# Substitutions in a nanobody against a Trypanosoma ubiquitin-like protein

The target was a ubiquitin-like domain-containing protein from Trypanosoma.

Target sequence, possibly a single domain: MTEGAAAQKITLRLTAKAGITETLPNMNCDPGETLGQVQARIKKKLKRPVLYLFVMRGSEGFIPTPDQTLESLLHAYAESDGQRELSIAVSTGIFHG

Starting nanobody, numbered sequentially along the chain: QVQLQESGGGLVQAGGSLRLSCAASGRTDYIFERGWYRQAPGKERELVATIDAEGVKRYADSVRGRFTIARDNAKNTVYLQMNSLNPEDTAVYYCNADRYNPPRLSIRAYWGQGTQVTVSS

The two are predicted to dock like this:
């Protein structure tokens, strides 16, 4: 028999980038939540219709597909084992042509 | 590849002013934010000021009202005007550019080599 169905929550450490002047507190989220669902929650809180989320690893950040769960992103981007934290950059102005 | 070159650092007495410059060259398309950070000995690098592509500026609380970030798009250069300097402002100042890479749907931070600012009492 296996114990425990629920995984520990994942902490999102949010960093404000271009276009974001608000303070961005950490979010503690269920591991099954998708990036798209997180994005929608942040858009609603900030009342911003356009936001880009980058999952950061060092100096580089990527936009995953919105259907990826936070648990799958943790496995792909976690910097160290044992920490359940993702670094997320939040921006409105990534396009400048 | 983005290359960033700082200039304008030096030694200044408390209460004085300096203006730092950061010229960008190379792949300067899709730069969506420029900024200044500083690192004092034994401390972590900290944000000083940023300016985004729309001109929105951000400042650390410790420098608000004393420092001003500005941008000259024709020269691909950002400036940091530092007034009312005190010894706690002594640090290596690094300029930064965040660039978006559309083919990879990614961003990357680029850094200059740093310029020393020393404020004596």
């Amino acid at each position: 028999m296996t114990e425990g169905a629920a995984a520990q929550k994942i902490t999102l450490r949010l960093t404000a980038k271009a276009g974001i002047t608000e303070t961005l507190p950490n979010m503690n989220c269920d591991p099954g939540e998708t990036l798209g669902q997180v994005q929608a929650r942040i858009k609603k809180k900030l009342k911003r219709p356009v936001l880009y989320l980058f999952v950061m690893r060092g100096s580089e950040g990527f936009i995953p597909t919105p259907d990826q769960t936070l648990e799958s992103l943790l496995h792909a981007y976690a910097e160290s084992d044992g920490q359940r934290e993702l670094s997320i950059a939040v921006s409105t102005g990534i396009f400048h042509g | 590849q983005v290359q960033l070159q700082e200039s304008g650092g030096g030694l200044v007495q408390a209460g004085g002013s300096l203006r730092l410059s950061c010229a960008a060259s190379g792949r300067t398309d899709y730069i969506f934010e420029r900024g200044w950070y500083r690192q004092a000995p034994g401390k972590e690098r900290e944000l000083v000021a940023t300016i985004d592509a729309e001109g929105v500026k951000r400042y650390a609380d410790s420098v608000r009202g004393r420092f001003t970030i500005a941008r000259d798009n024709a020269k691909n250069t950002v400036y940091l005007q530092m007034n009312s300097l005190n010894p706690e402002d002594t640090a290596v100042y690094y300029c930064n550019a965040d660039r978006y890479n559309p083919p990879r749907l990614s961003i990357r931070a680029y850094w200059g080599q740093g310029t020393q600012v020393t404020v004596s009492s």

All structures and changes in binding described here were computational predictions, and none was checked by measurement.

## Round 1: E33V + D98L

The pair E33V + D98L was predicted to bind far worse than the starting nanobody, which remained the working design. Glu33 in CDR1 had rested against target Lys17 and Ala18 and hydrogen-bonded to the Ala18 backbone, while Asp98 in CDR3 formed a salt bridge with the same lysine. With both carboxylates replaced by hydrocarbon, the nanobody could not be placed reliably. Leaving the lysine without a countercharge was a plausible cause, although the two substitutions could not be judged separately.

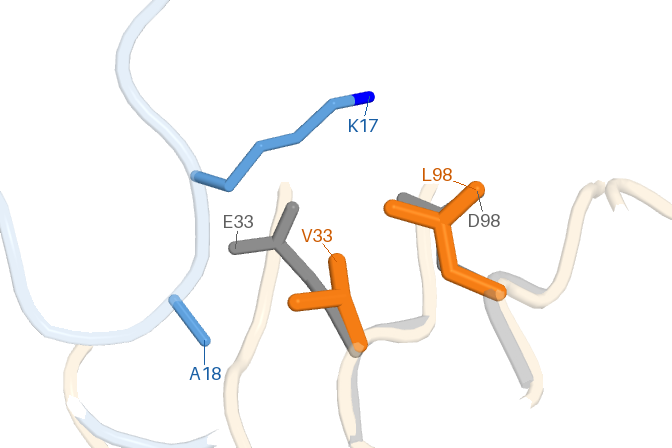
E33V + D98L laid onto the earlier pose, with old side chains in gray, new ones in orange, and target Lys17 and Ala18 in blue. Each close-up shows one of several predicted models, with close polar atoms joined by dashes; the discussion ignores those that don't recur across predictions.

## Round 2: A53Y + I107F

A53Y + I107F was computed to be favorable and became the working design. In CDR3, Phe107 kept the isoleucine's contacts with target Phe54, Met56 and Gly61, including the main-chain hydrogen bond to Gly61, and also reached Ala89. The larger ring probably filled this hydrophobic patch on the target's strands more completely. In CDR2, Ala53 had touched target His96, whereas Tyr53 lay against Gly93 and Phe95. Either change could have supplied the gain.

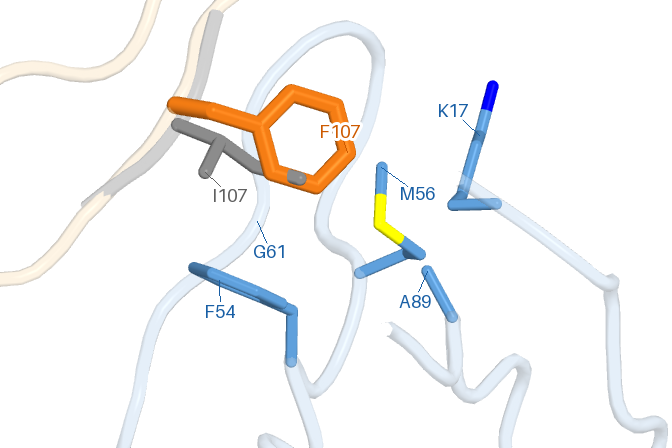
I107F with target Lys17, Phe54, Met56, Gly61 and Ala89.

## Round 3: R34M + V56T

The predicted effect of R34M + V56T was positive, and both substitutions were carried forward. Neither arginine nor methionine at CDR1 position 34 made a persistent contact with the target, and Thr56 in CDR2 only grazed target Thr21, as the valine had. The pair removed a charge at one site and added a hydroxyl at the other, but the contacts did not explain the improvement.

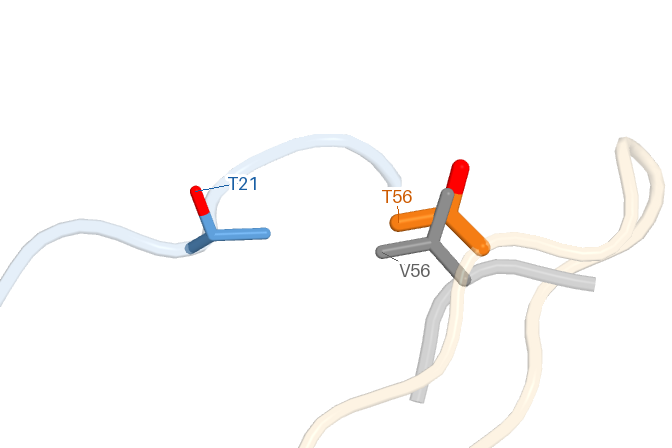
V56T beside target Thr21.

## Round 4: Y30N

Y30N was predicted to be neutral, so the working design kept its tyrosine. That CDR1 residue had leaned on target His96, while the smaller, polar asparagine only brushed Phe95, His96 and Gly97. Close aromatic packing from this position onto the target's C-terminal end seemed to contribute little.

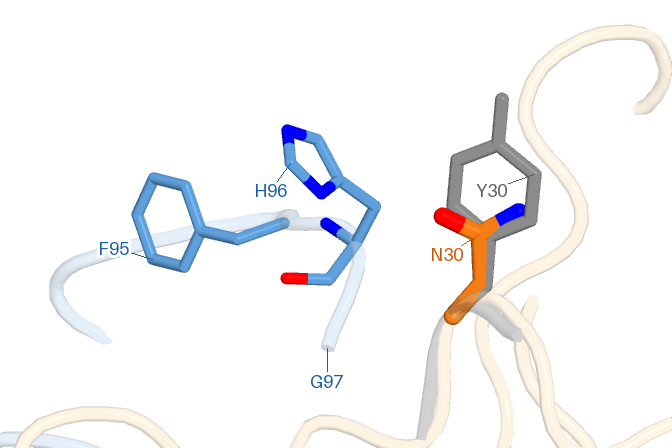
Y30N with target Phe95, His96 and Gly97.

## Round 5: Y53V

With Y53V, predicted binding was essentially unchanged, and the substitution was not adopted. Tyr53 in CDR2 had spread across target Gly93, Ile94 and Phe95, whereas valine touched His96, much as the original alanine had. Since a small aliphatic side chain served about as well as the ring, Phe107 looked the likelier source of the gain in round 2.

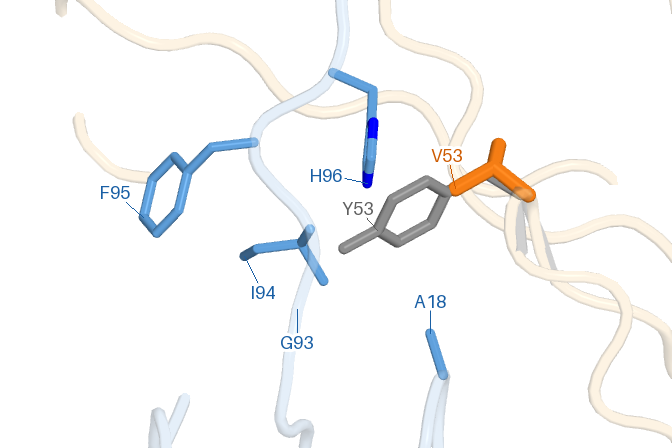
Y53V with target Ala18 and the stretch from Gly93 to His96.

## Round 6: Y100M + F107V

Y100M + F107V gave a much poorer predicted binder and was dropped. In CDR3, Tyr100 had covered target Phe54 and Ile94, and Phe107 had sat against Phe54, Met56, Gly61 and Ala89. No dependable bound arrangement emerged for the variant. Both replacements were hydrophobic, which suggested that this surface also needed the size or shape of at least one of the rings.

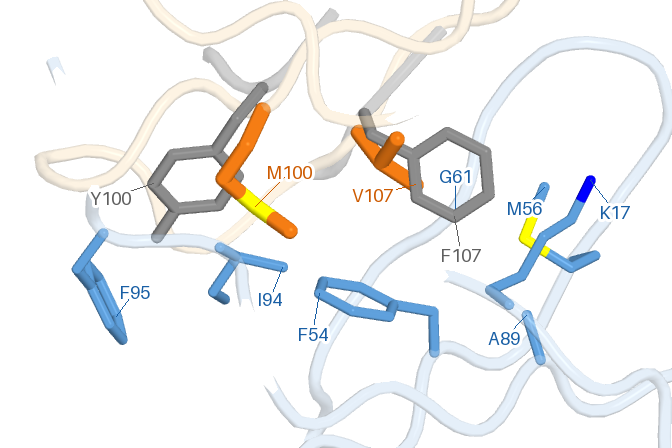
Y100M + F107V with target residues including Phe54, Met56, Ala89 and Ile94.

## Round 7: R58I + Y100R

R58I + Y100R was computed to be strongly unfavorable, leaving the working design as it was. Arg58 in CDR2 had contacted target Ala16 and hydrogen-bonded to the backbone of Ala16 and Ile20, which an isoleucine side chain cannot do. Arginine at binder position 100 put a charge where tyrosine had met the nonpolar target residues Phe54 and Ile94. Either could have been costly, but the variant's placement was too uncertain to reveal new contacts.

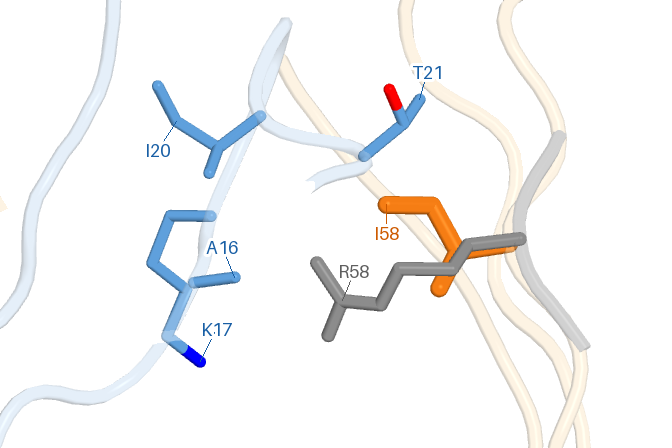
R58I laid onto the earlier pose, near target Ala16, Lys17, Ile20 and Thr21.

## Round 8: R104N + L105I

The neighboring substitutions R104N + L105I were predicted to be highly deleterious and were not kept. In CDR3, Arg104 had only skimmed target Phe62, and asparagine found no lasting partner. Ile105 rested against target Ile63 but lacked the main-chain hydrogen bond that Leu105 had made with it. A beta-branched side chain may have disturbed this backbone pairing, although the loss of Arg104 could also have mattered. New contacts from binder Tyr53 to target His96 and from binder Ala109 to target Ser59 did not compensate.

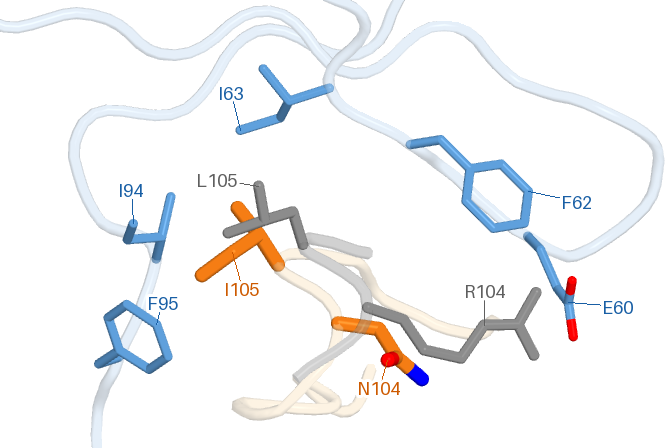
R104N + L105I with target Glu60, Phe62, Ile63, Ile94 and Phe95.

## Round 9: D98G

On its own, D98G had a large negative predicted effect, and Asp98 stayed. Glycine removed the CDR3 carboxylate that had paired with target Lys17, and the nanobody no longer had a well-defined position on the target. This pointed to the salt bridge as an anchor, though glycine might also have loosened the loop. Losing Asp98 could therefore have been enough to explain round 1.

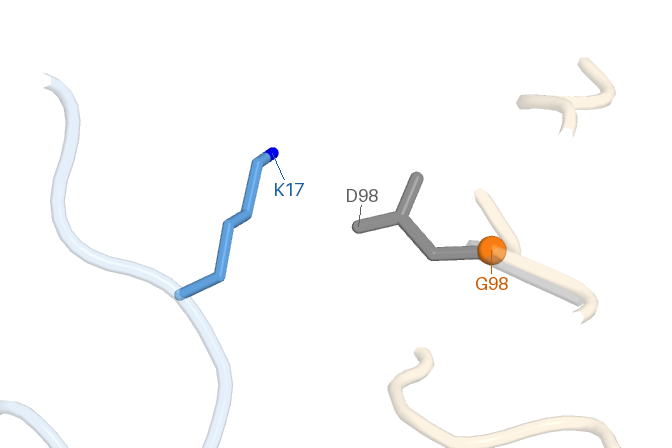
D98G beside target Lys17.

## Round 10: Y53W + R58L

The variant carrying Y53W + R58L was predicted to bind much worse and was set aside. It gave no credible model of the complex. Leucine could not reproduce the side-chain hydrogen bonds from binder Arg58 to the backbone of target Ala16 and Ile20, and tryptophan may have been too bulky where Tyr53 met target Gly93, Ile94 and Phe95. Both variants lacking Arg58 had fared badly, which suggested a role for it, but each carried a second substitution.

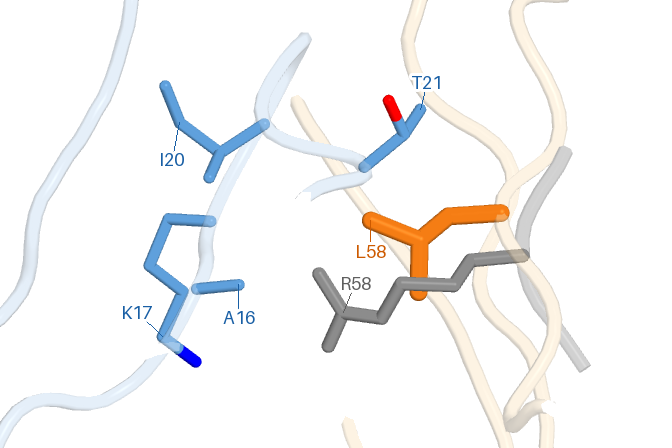
R58L with target Ala16, Lys17, Ile20 and Thr21.

## Round 11: F32L + Y100L

F32L + Y100L was computed to be very unfavorable, so both aromatic residues were retained. In CDR1, Phe32 had contacted target Ala18 and Phe95, and leucine kept Ala18 but exchanged Phe95 for Gly93. In CDR3, Leu100 held on to target Ile94 and picked up Phe95, but lost the tyrosine's contact with Phe54. Binder Ala109 also gained packing against target Ser59. The leucines still reached the target, so the loss may have reflected a poorer fit than flat rings provided at one or both sites.

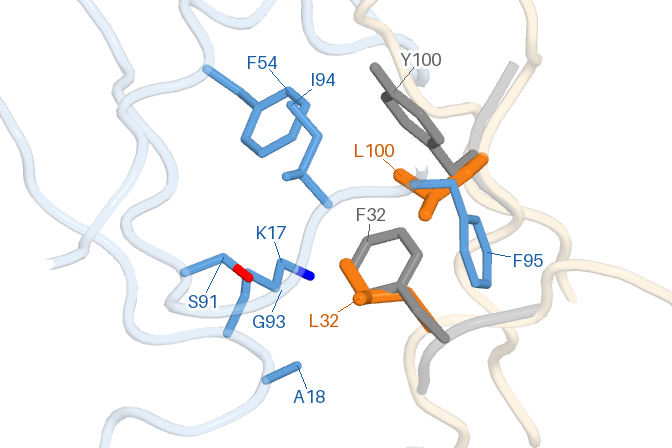
F32L + Y100L with target residues including Ala18, Phe54, Gly93, Ile94 and Phe95.

## Round 12: F107V

F107V alone produced a far poorer predicted binder and was rejected. Where Phe107 had spanned target Phe54, Met56, Gly61 and Ala89, the valine variant could not be positioned with any certainty. Valine was probably too short to cover the patch, and poor packing might in turn have unsettled the backbone hydrogen bond to Gly61. This substitution was sufficient to account for round 6, leaving the effect of Y100M unknown.

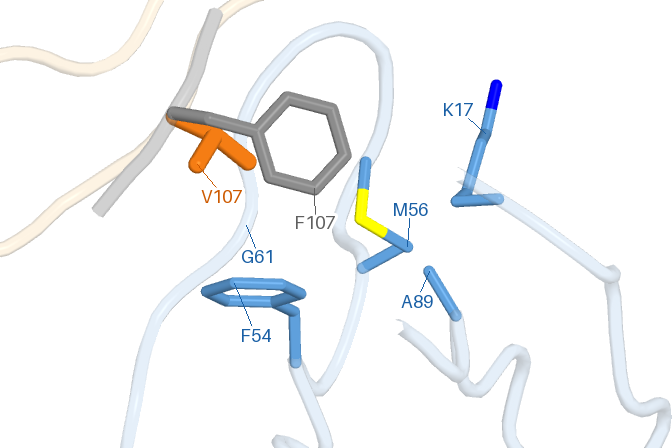
F107V with target Lys17, Phe54, Met56, Gly61 and Ala89.

## Round 13: E33L

E33L was predicted to be beneficial and entered the working design. Leucine gave up the glutamate's hydrogen bond to the backbone of target Ala18 but still lay against Lys17, presumably along the hydrocarbon part of the lysine. Nearby, binder Phe32 lost target Ala18 and gained Ile94, binder Tyr53 gained target His96, and binder Thr56 gained target Gly19. The benefit may have come from this resettling of CDR1 and CDR2. With Asp98 present, a second acidic residue beside the lysine was evidently dispensable.

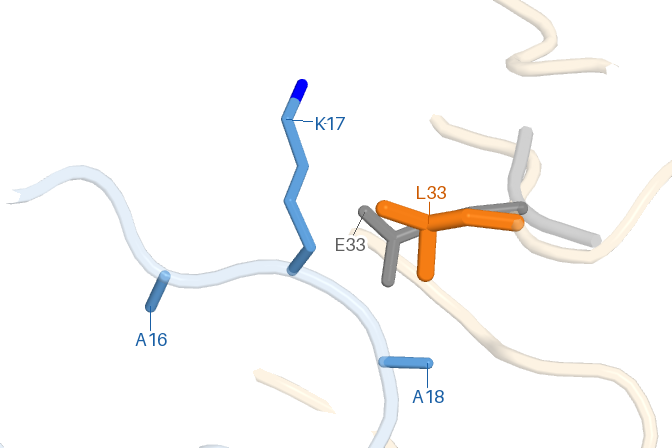
E33L with target Ala16, Lys17 and Ala18.

## Round 14: Y100W

The predicted effect of Y100W was neutral, and Tyr100 remained in the working design. Tryptophan preserved the tyrosine's contacts with target Phe54 and Ile94 and extended to Ile63. This CDR3 site thus appeared to accept a larger aromatic ring and not to depend on the tyrosine hydroxyl, but the extra reach brought no clear advantage.

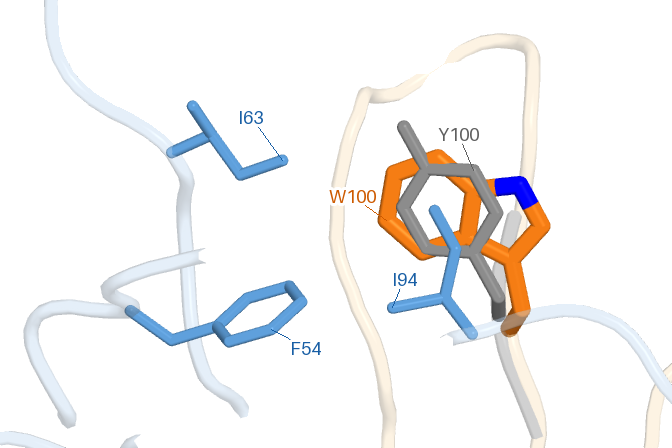
Y100W with target Phe54, Ile63 and Ile94.

## Round 15: I31T

I31T was predicted to be strongly deleterious and was not carried forward. Ile31 in CDR1 had made only glancing contact with target Phe95 and His96, and threonine kept just a light touch on His96. The contacts from binder Phe32 to target Ile94 and from binder Thr56 to target Gly19, both acquired in round 13, disappeared. Meanwhile binder Asp98 and Tyr100 gained packing against target Lys17 and Phe95, respectively. So large an effect from a marginal contact suggested that the hydrophobic isoleucine helped hold CDR1 in shape.

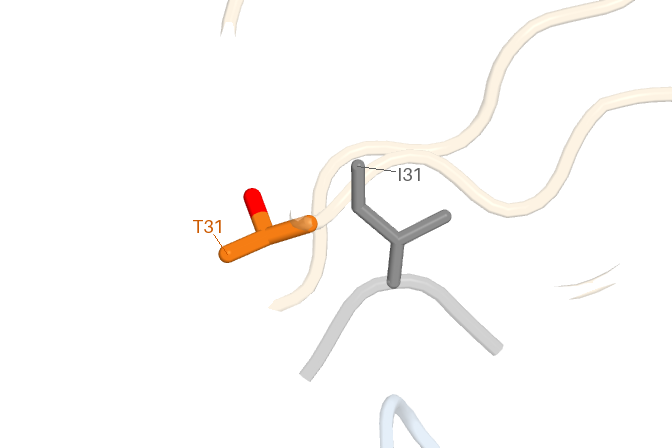
I31T, with no target residue near enough to be drawn.

## Round 16: P103A

P103A yielded a better predicted binder, which became the working design. Neither proline nor alanine at this CDR3 position engaged the target consistently, so direct contacts offered no explanation. Removing the proline ring may have let the loop adopt a more comfortable backbone conformation.

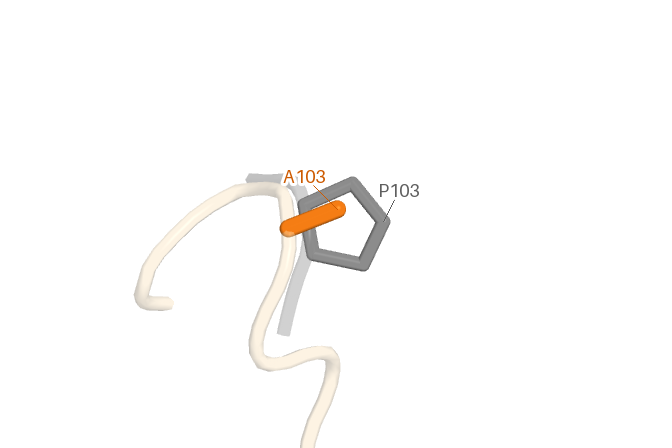
P103A, with no target residue within drawing distance.

## Round 17: Y53V + D98V

Y53V + D98V was computed to be markedly unfavorable and was discarded. Binder Tyr53 had been resting on target His96, and binder Asp98 had paired with target Lys17. The variant had no trustworthy binding geometry. Because Y53V had been neutral in an earlier background, suspicion fell mainly on Val98, which is similar to aspartate in size but cannot balance the lysine's charge.

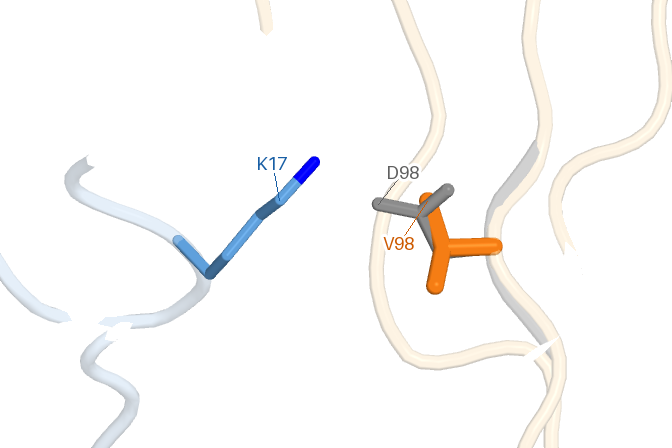
D98V laid onto the earlier pose, beside target Lys17.

## Round 18: Y30T + D98W

For Y30T + D98W the predicted effect was strongly negative, and the working design was unchanged. Binder Tyr30 had lain against target Phe95, but no new contacts could be assigned because the complex was poorly defined. Position 30 had earlier tolerated asparagine, so the likelier cause was a bulky, uncharged indole replacing the salt-bridge partner of target Lys17. Every variant lacking Asp98 had fared similarly, whatever the size of the replacement.

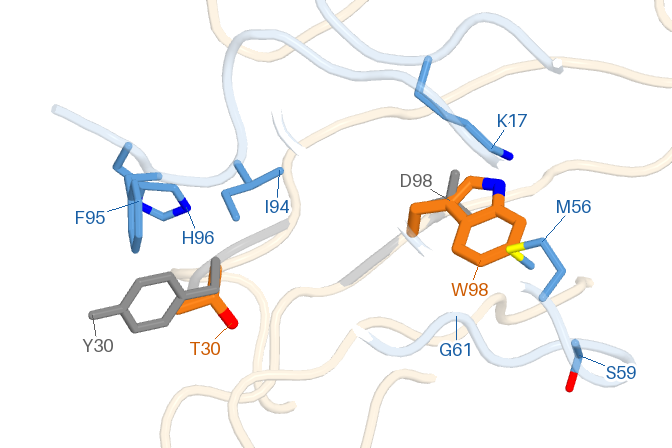
Y30T + D98W laid onto the earlier pose, with target residues including Lys17, Met56, Phe95 and His96.

## Round 19: F107I

The reversion F107I was predicted to bind worse, so phenylalanine stayed. Isoleucine maintained the contacts with target Phe54, Met56 and Gly61 and the main-chain hydrogen bond to Gly61, but lost the ring's reach to Lys17 and Ala89. Added packing between binder Asp98 and target Lys17 did not make up the difference. The penalty was milder than valine's had been, consistent with a site that rewarded fuller hydrophobic coverage, and it supported a contribution from I107F in round 2.

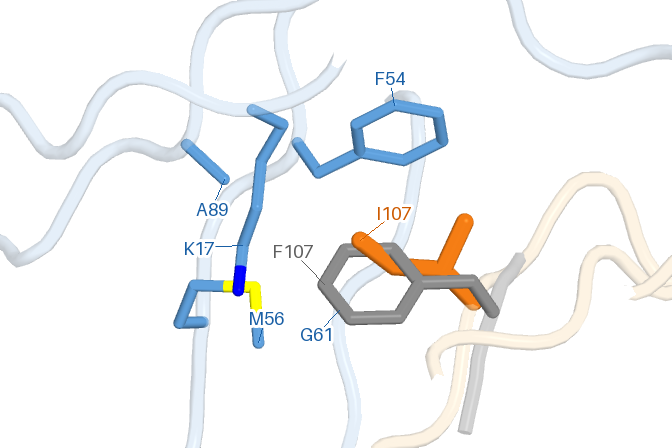
F107I with target Lys17, Phe54, Met56, Gly61 and Ala89.

## The final design

The best design was the one reached in round 16, carrying E33L + R34M + A53Y + V56T + P103A + I107F. It was predicted to bind far better than the starting nanobody, and its interface was modelled with confidence.

Final sequence: QVQLQESGGGLVQAGGSLRLSCAASGRTDYIFLMGWYRQAPGKERELVATIDYEGTKRYADSVRGRFTIARDNAKNTVYLQMNSLNPEDTAVYYCNADRYNPARLSFRAYWGQGTQVTVSS

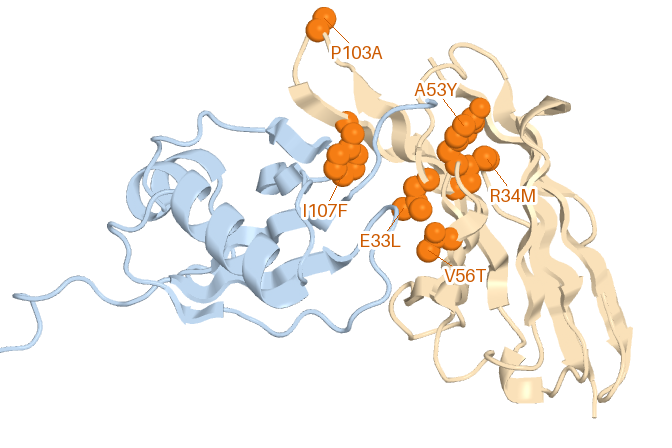
The whole final complex, with the target in pale blue, the binder in pale orange and the side chains that differ from the start as orange spheres.

## What this target wants from a binder

The predictions most clearly favored two features in CDR3: an aspartate at position 98 to pair with target Lys17, and a large hydrophobic side chain at 107 to cover target Phe54, Met56, Gly61 and Ala89. Phenylalanine was preferred there to isoleucine, and strongly to valine. At binder position 100, tyrosine and tryptophan both suited target Phe54 and Ile94. Nonaromatic replacements appeared only in unfavorable pairs, so keeping a ring was the cautious choice.

The same loop held the target's strand region through main-chain hydrogen bonds from binder Leu105, Phe107 and Ala109 to target Ile63, Gly61 and Ser59, respectively. Binder Arg108, which was never varied, added a salt bridge to target Glu60.

Elsewhere in the binder, the predictions favored leucine over glutamate at 33, isoleucine over threonine at 31, and alanine over proline at 103, the last two probably through loop shape. Met34 and Thr56 were favored as a pair, while positions 30 and 53 each tolerated a smaller residue.

The predictions argued against removing the charge at 98, shrinking the side chain at 107 or placing polar threonine at 31. With less certainty, because the evidence came from paired substitutions, they also favored leaving binder Phe32, Arg58, Arg104 and Leu105 in place.